Interviewer: What surface of the target does this binder cover?

Designer: A mostly helical face of a RelE/ParE family toxin from a Dietzia type II toxin-antitoxin system, where hydrophobic and charged side chains lie together. The structures and outcomes here are all computed, not measured.

Interviewer: The target sequence is MATFRLSESARDDIASILWWSFEQFGDQARKRYEALIVAAIRDAASASDVPGLVERPELGDGVVSWHLSNSRGRSSGGRVGRPRHFLVCRFDGGVLVVGRVLHDAMDVGQHVDPAHDWD

The starting binder, a nanobody, is DVQLVESGGGLVQPGGSLRLSCAASGRTSSIFATGWFRQAPGKAREFVVAIVGVFIIRDAVSLEGRFTISRDNAKNTVYLQINSLRPEDTAVYYCASIVRTSNFRSYDEDNYNYWGQGTLVTVSS

Computed backbone of the complex, before any changes:
């Protein structure tokens, strides 16, 4: 059982991603992408010893990322063809903190605020 | 074309618990988000908590984790569990849903398209 926390910024990111999926492709697509996000958070929280976490020192000490594509086989919600997002995370006392969920075409340095995105 | 009905309110002693229900009917597959608000006598209506799918997207920090939202998709029902009730929790509790909006942030009640009529919770000494 993995423990995790979502920052307010990560919750906003998730809501925006799910709204876009819902608006563009309907409730079933939203459900599939939601299940993938859940699987990715679970995988990242459990992944201290598996490949998939990428160190991101340019984003801060201890910051790692987990691309949602790494979790496609473990999602309960059905197939998502080409996931385009990744988690920006760090561990705080053994708890995974998800600070952001960003699109992989974004300039990550312009979208992570180290002073505010971890709360 | 979405109807929301709250239930589960009532009179309760301090320290008690209640579970409020928000049953949705009509075009429920069009619901993106569900939230709870409350309005104490003489006060503005205030945000409590909101859920999108399985994610709690906002909760009011001042409630100290005493309020928990959950969802039963098979029943089209969202629940609000209120623990360790205090007299200041006395209010009419409303559920609300977002079906369509350009701004889905849960704090802003103007983004909620459908509202129930409310259920009264009274916490008396």
């Amino acid at each position: 059982m993995a423990t995790f926390r979502l920052s307010e910024s990560a919750r906003d990111d998730i809501a925006s991603i799910l709204w876009w999926s819902f608006e563009q492709f309907g409730d079933q697509a939203r459900k599939r992408y939601e299940a993938l996000i859940v699987a990715a958070i679970r995988d990242a929280a459990s992944a201290s010893d598996v490949p998939g976490l990428v160190e991101r020192p340019e984003l801060g000490d201890g910051v790692v990322s987990w691309h949602l594509s790494n979790s496609r086989g473990r999602s309960s919600g059905g197939r998502v063809g080409r996931p385009r997002h990744f988690l920006v995370c760090r561990f705080d006392g053994g708890v995974l903190v998800v600070g952001r969920v960003l699109h992989d075409a974004m300039d990550v340095g312009q979208h992570v605020d180290p002073a505010h995105d971890w709360d | 074309d979405v109807q929301l009905v709250e239930s589960g309110g009532g009179l309760v002693q301090p320290g008690g618990s209640l579970r409020l229900s928000c049953a949705a009917s009509g075009r429920t597959s069009s619901i993106f988000a569900t939230g709870w608000f409350r309005q104490a006598p003489g006060k503005a209506r205030e945000f409590v908590v909101a859920i999108v799918g399985v994610f709690i997207i906002r909760d009011a920090v001042s409630l100290e984790g005493r309020f928990t939202i959950s969802r039963d998709n098979a029943k089209n029902t969202v629940y609000l569990q209120i623990n360790s009730l205090r007299p200041e929790d006395t209010a009419v509790y409303y559920c609300a849903s977002i079906v369509r909006t350009s701004n889905f942030r849960s704090y802003d009640e103007d983004n909620y398209n459908y509202w129930g009529q409310g259920t009264l919770v009274t916490v008396s000494s």

Numbering each chain sequentially, without an antibody scheme, where do they meet?

Designer: In the binder's CDR2, F55 nestles among target L6, I14, L18, E34, I37, V38 and I41. Binder V52, V54 and I57 meet target L18, E34 and A15 respectively, while binder R58 and D59 form salt bridges with target D12 and R11. CDR1's F32 covers target L18, W19 and F22, and CDR3's F104 rests on target A15 and W19.

Interviewer: What would you expect the binder swaps G53→A/I57→M to do?

Designer: Probably weaken binding greatly. Binder G53 grazes target R30 and E34, and I57 touches target A15, but the variant has no reliable placement. Glycine may permit a loop shape that alanine strains, though methionine could contribute.

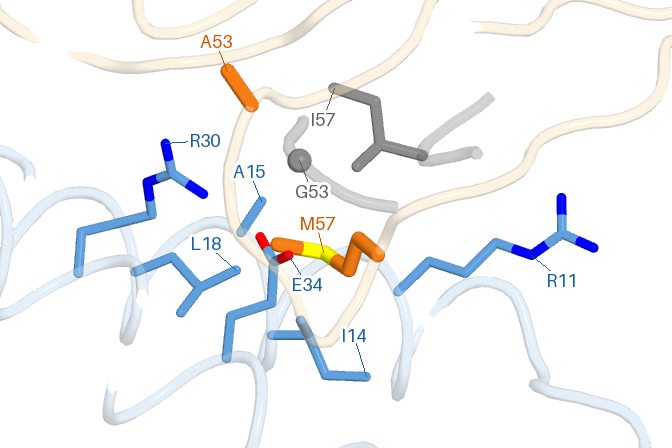
I57→M/G53→A laid onto the earlier pose, with old side chains gray, new ones orange and target residues, including A15, R30 and E34, blue. Only one of the repeated predictions is pictured each time, with dashes for its possible hydrogen bonds; a bond that most other predictions lack is treated as absent in the text.

Interviewer: Is binding preserved, improved or reduced following I57→L/I98→V?

Designer: Improved, by prediction, so this becomes the baseline. Leucine touches target A15 as isoleucine does, and CDR3 position 98 has no lasting contact either way. These contacts don't explain the gain.

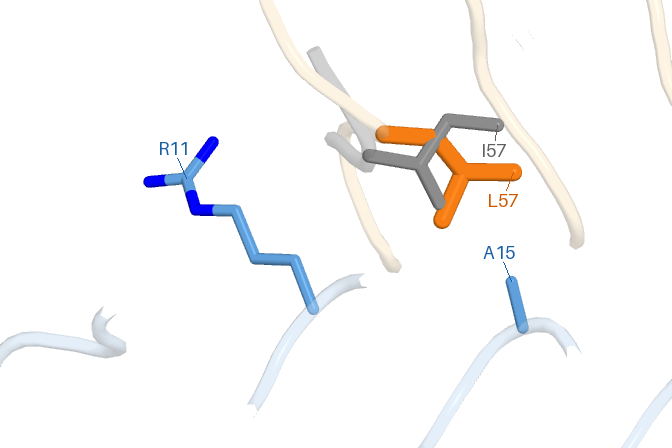
I57→L beside target R11 and A15.

Interviewer: Does F55→I/R58→K weaken or strengthen the grip?

Designer: It weakens the predicted grip sharply, leaving no dependable pose. In the baseline, binder F55 fills the hydrophobic patch and R58 pairs with target E8 and D12. Isoleucine may underfill the patch, and lysine may bridge the acids less well.

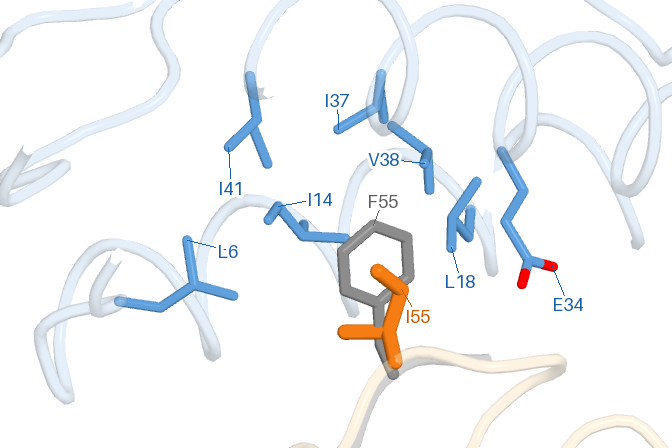
F55→I among target L6, I14, L18, I37 and V38.

Interviewer: Should I expect S29→D/L57→W to leave binding intact?

Designer: Expect a change for the worse. CDR1 position 29 still only skims target F22 and D27. Tryptophan reaches target R11 as well as A15, and binder T101 gains a backbone hydrogen bond to target W19. However, binder F55 loses target I37 and I41, and binder R58 loses target D12. The bulky ring may shift CDR2.

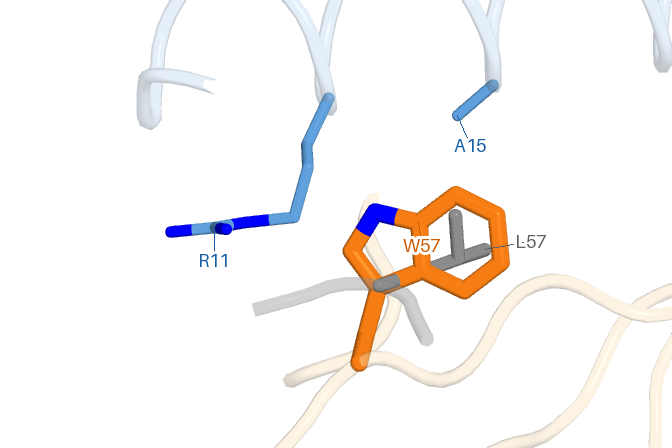
L57→W beside target R11 and A15.

Interviewer: What would V52→H/R58→K do to binding, if anything?

Designer: Probably weaken it severely. Binder V52 lightly touches target L18, R30 and E34 in the baseline, and the variant cannot be placed confidently. Histidine may be too large or polar there, but R58→K, which alters the salt-bridging side chain, is again a suspect.

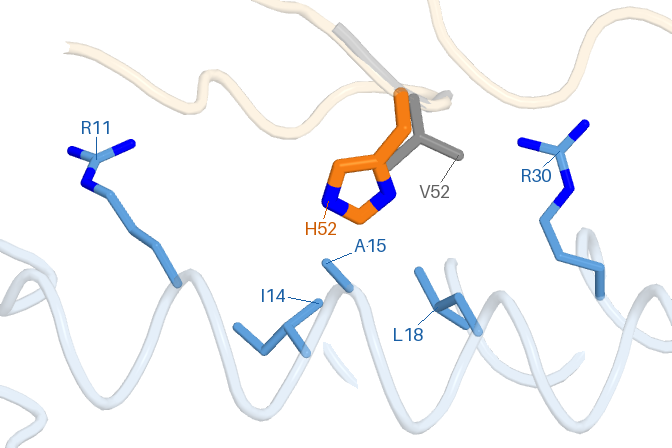
V52→H near target I14, L18 and R30.

Interviewer: Does F32→E/G53→R preserve, improve or reduce binding?

Designer: It greatly reduces predicted binding, and the pose changes. Binder E32 keeps target W19 and forms a salt bridge with target R30, but loses the ring's contacts with target L18 and F22. Binder R53 brings its positive charge close to that same arginine. Lost packing and repulsion could both matter.

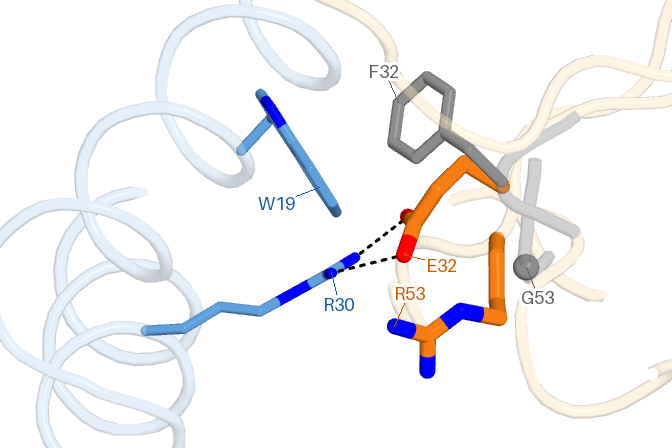
F32→E/G53→R near target W19 and R30, with the old binder laid onto the new pose.

Interviewer: Does F32→I/R58→A loosen or tighten the hold?

Designer: It loosens the modelled hold greatly, with no trustworthy pose. Isoleucine lacks the flat ring that meets target W19 and F22, and alanine cannot pair with target E8 or D12. Either might be responsible.

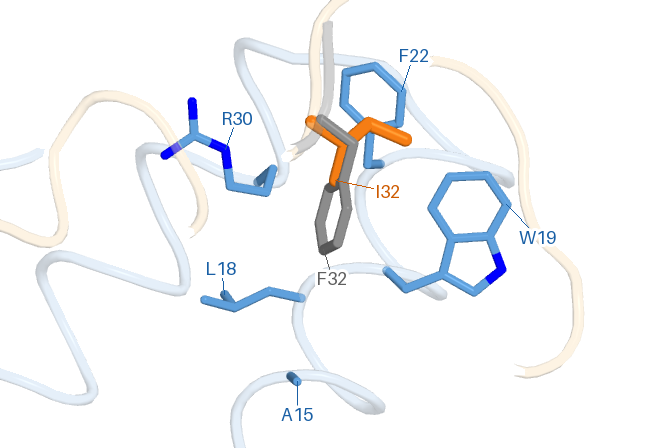
F32→I laid onto the earlier pose, near target L18, W19 and F22.

Interviewer: Would F32→Y/F104→R leave binding intact or change it?

Designer: Change it much for the worse, the prediction says, and the pose is unresolved. Both original rings lie against target W19. Adding a hydroxyl to one and replacing the other with a charge may spoil that nonpolar contact.

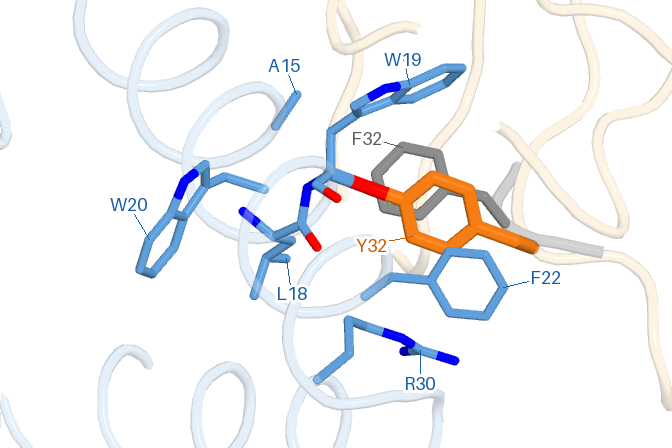
F32→Y near target L18, W19 and F22.

Interviewer: What do you expect from F32→S/L57→W?

Designer: Probably much weaker binding, with no settled placement. Serine is too small to cover target L18, W19 and F22. The earlier variant with tryptophan over target A15 retains a pose, which suggests that losing binder F32 adds harm.

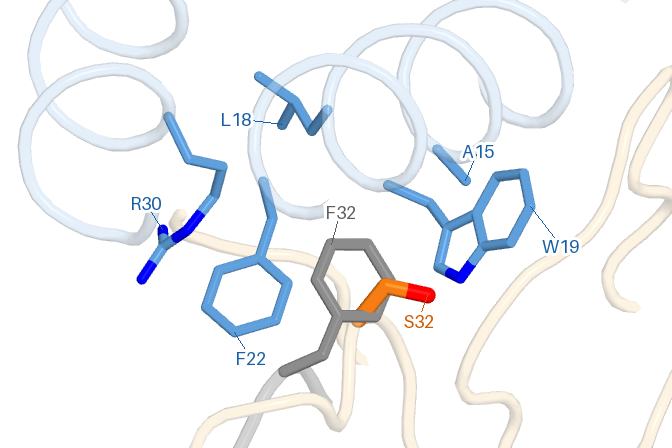
F32→S near target L18, W19 and F22.

Interviewer: Is binding preserved, improved or reduced with G53→K/T101→Y?

Designer: Greatly reduced, as computed, and the new contacts are uncertain. Lysine could repel target R30, while tyrosine could crowd target W19, where CDR3's T101 rests.

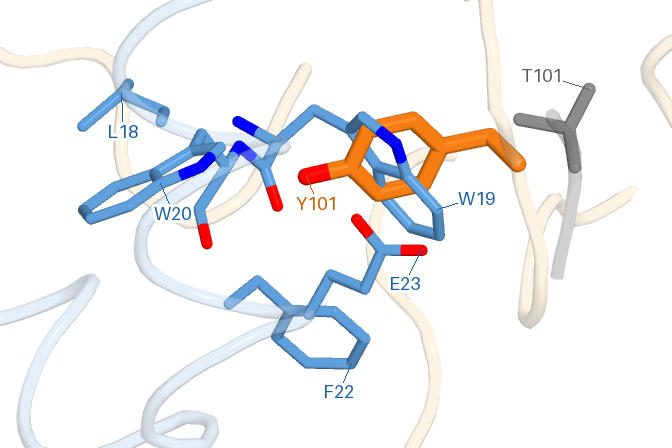
T101→Y laid onto the earlier pose, near target W19, F22 and E23.

Interviewer: Does S30→Y/F55→Y weaken or strengthen the grip?

Designer: It is predicted to weaken it drastically, without a convincing pose. CDR1's S30 merely brushes target F22, whereas binder F55 sits within the hydrophobic patch. Burying a hydroxyl there is plausibly costly, though added bulk in CDR1 could also hurt.

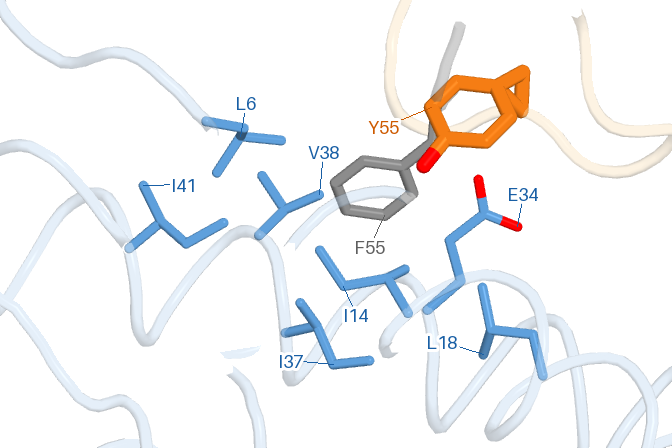
F55→Y among target L6, I14, L18, I37 and V38.

Interviewer: Should I expect R100→K/S106→A to change binding?

Designer: Expect a change for the better, and both CDR3 swaps join the baseline. Position 100 still just grazes target W19, and 106 has no stable contact before or after. Binder L57 gains target R11, while binder F55 loses target I41 and binder R58 loses target D12. That mixed picture offers no clear cause.

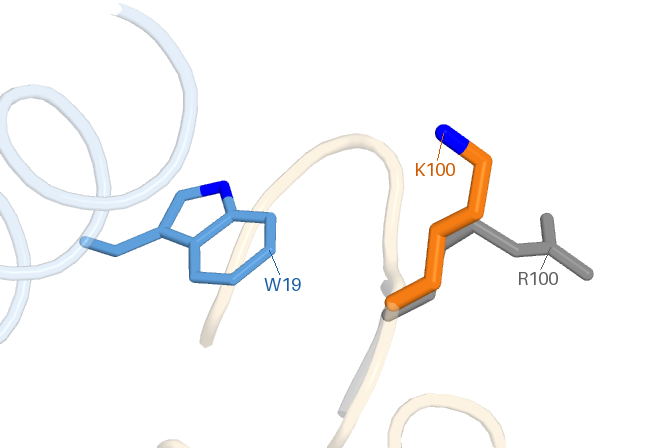
R100→K beside target W19.

Interviewer: What would G53→D/F104→Y do to binding strength?

Designer: Probably lower it greatly, with no reliable pose. Aspartate might repel target E34 or strain the loop, and tyrosine adds a polar group where binder F104 meets target A15 and W19.

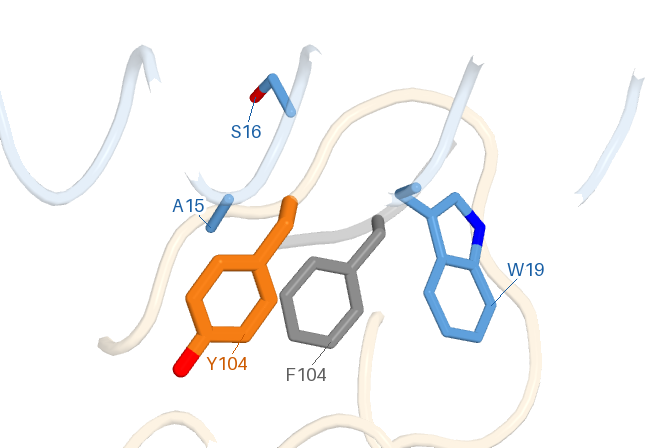
F104→Y near target A15, S16 and W19.

Interviewer: Is binding preserved, improved or reduced after G53→R/L57→D?

Designer: Sharply reduced in the prediction, and the placement is unclear. Aspartate might seem suited to target R11, but it sacrifices leucine's packing against that residue and target A15. Arginine replacing binder G53 could also account for the loss.

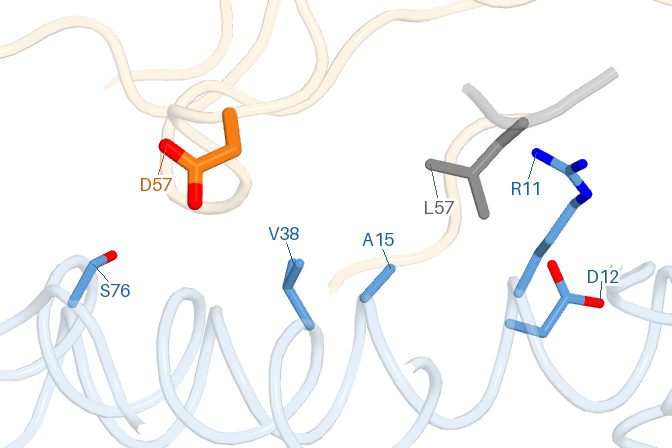
L57→D laid onto the earlier pose, near target R11, D12 and A15.

Interviewer: Does D59→N/N111→I weaken or strengthen the hold?

Designer: It strengthens the predicted hold, and both swaps are kept. Binder D59 already lacks its starting salt bridge in this baseline. Neither it nor CDR3's N111 touches the target steadily, nor do their replacements, so contacts leave the gain unexplained.

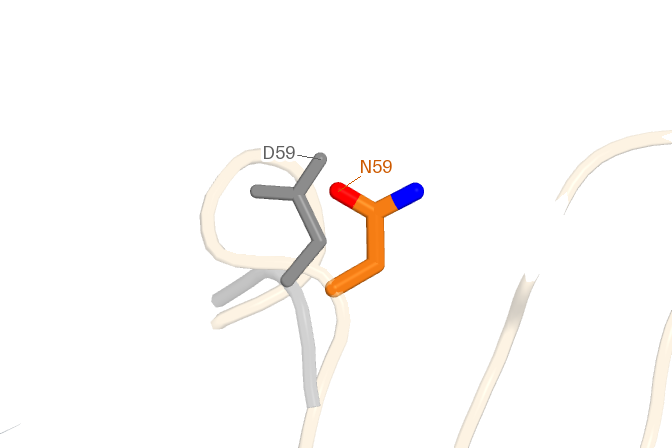
D59→N, with no target residue close enough to draw.

Interviewer: Which design is best overall?

Designer: The one carrying I57→L/D59→N/I98→V/R100→K/S106→A/N111→I, which has a confidently modelled interface and is predicted to bind far better than the start.

Its sequence is DVQLVESGGGLVQPGGSLRLSCAASGRTSSIFATGWFRQAPGKAREFVVAIVGVFILRNAVSLEGRFTISRDNAKNTVYLQINSLRPEDTAVYYCASVVKTSNFRAYDEDIYNYWGQGTLVTVSS

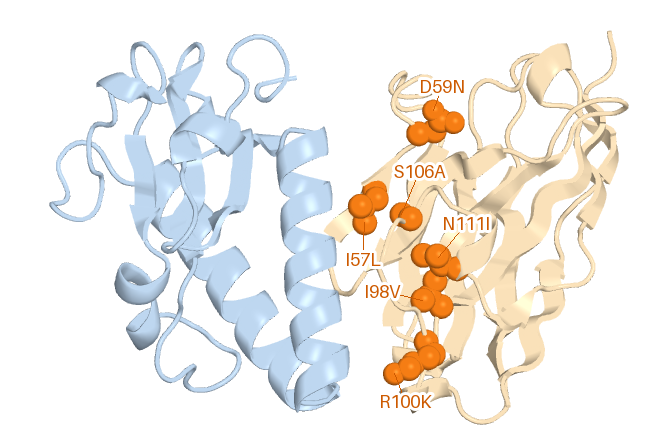
The final complex, with the target pale blue, the binder pale orange and side chains that differ from the start as orange spheres.

Interviewer: What does this target want from a binder?

Designer: The predictions favor three phenylalanines on its nonpolar surface: binder F55 among target L6, I14, L18, I37 and V38, binder F32 across target L18, W19 and F22, and binder F104 over target A15 and W19. Around them, they favor modest side chains, with binder V52, V54, L57 and T101 against target L18, E34, A15 and W19 respectively. Binder I56 adds a backbone hydrogen bond to target R11.

The starting salt bridges appear dispensable. Binder R58 ends up near the like charge of target R11, although every variant replacing it fares far worse.

The predictions disfavor replacing binder G53, shrinking the three rings or making them polar, and putting tryptophan or aspartate at binder position 57. Because the swaps come in pairs, each of these preferences is an inference. The favored variants leave the aromatic core alone and make conservative or peripheral changes around it.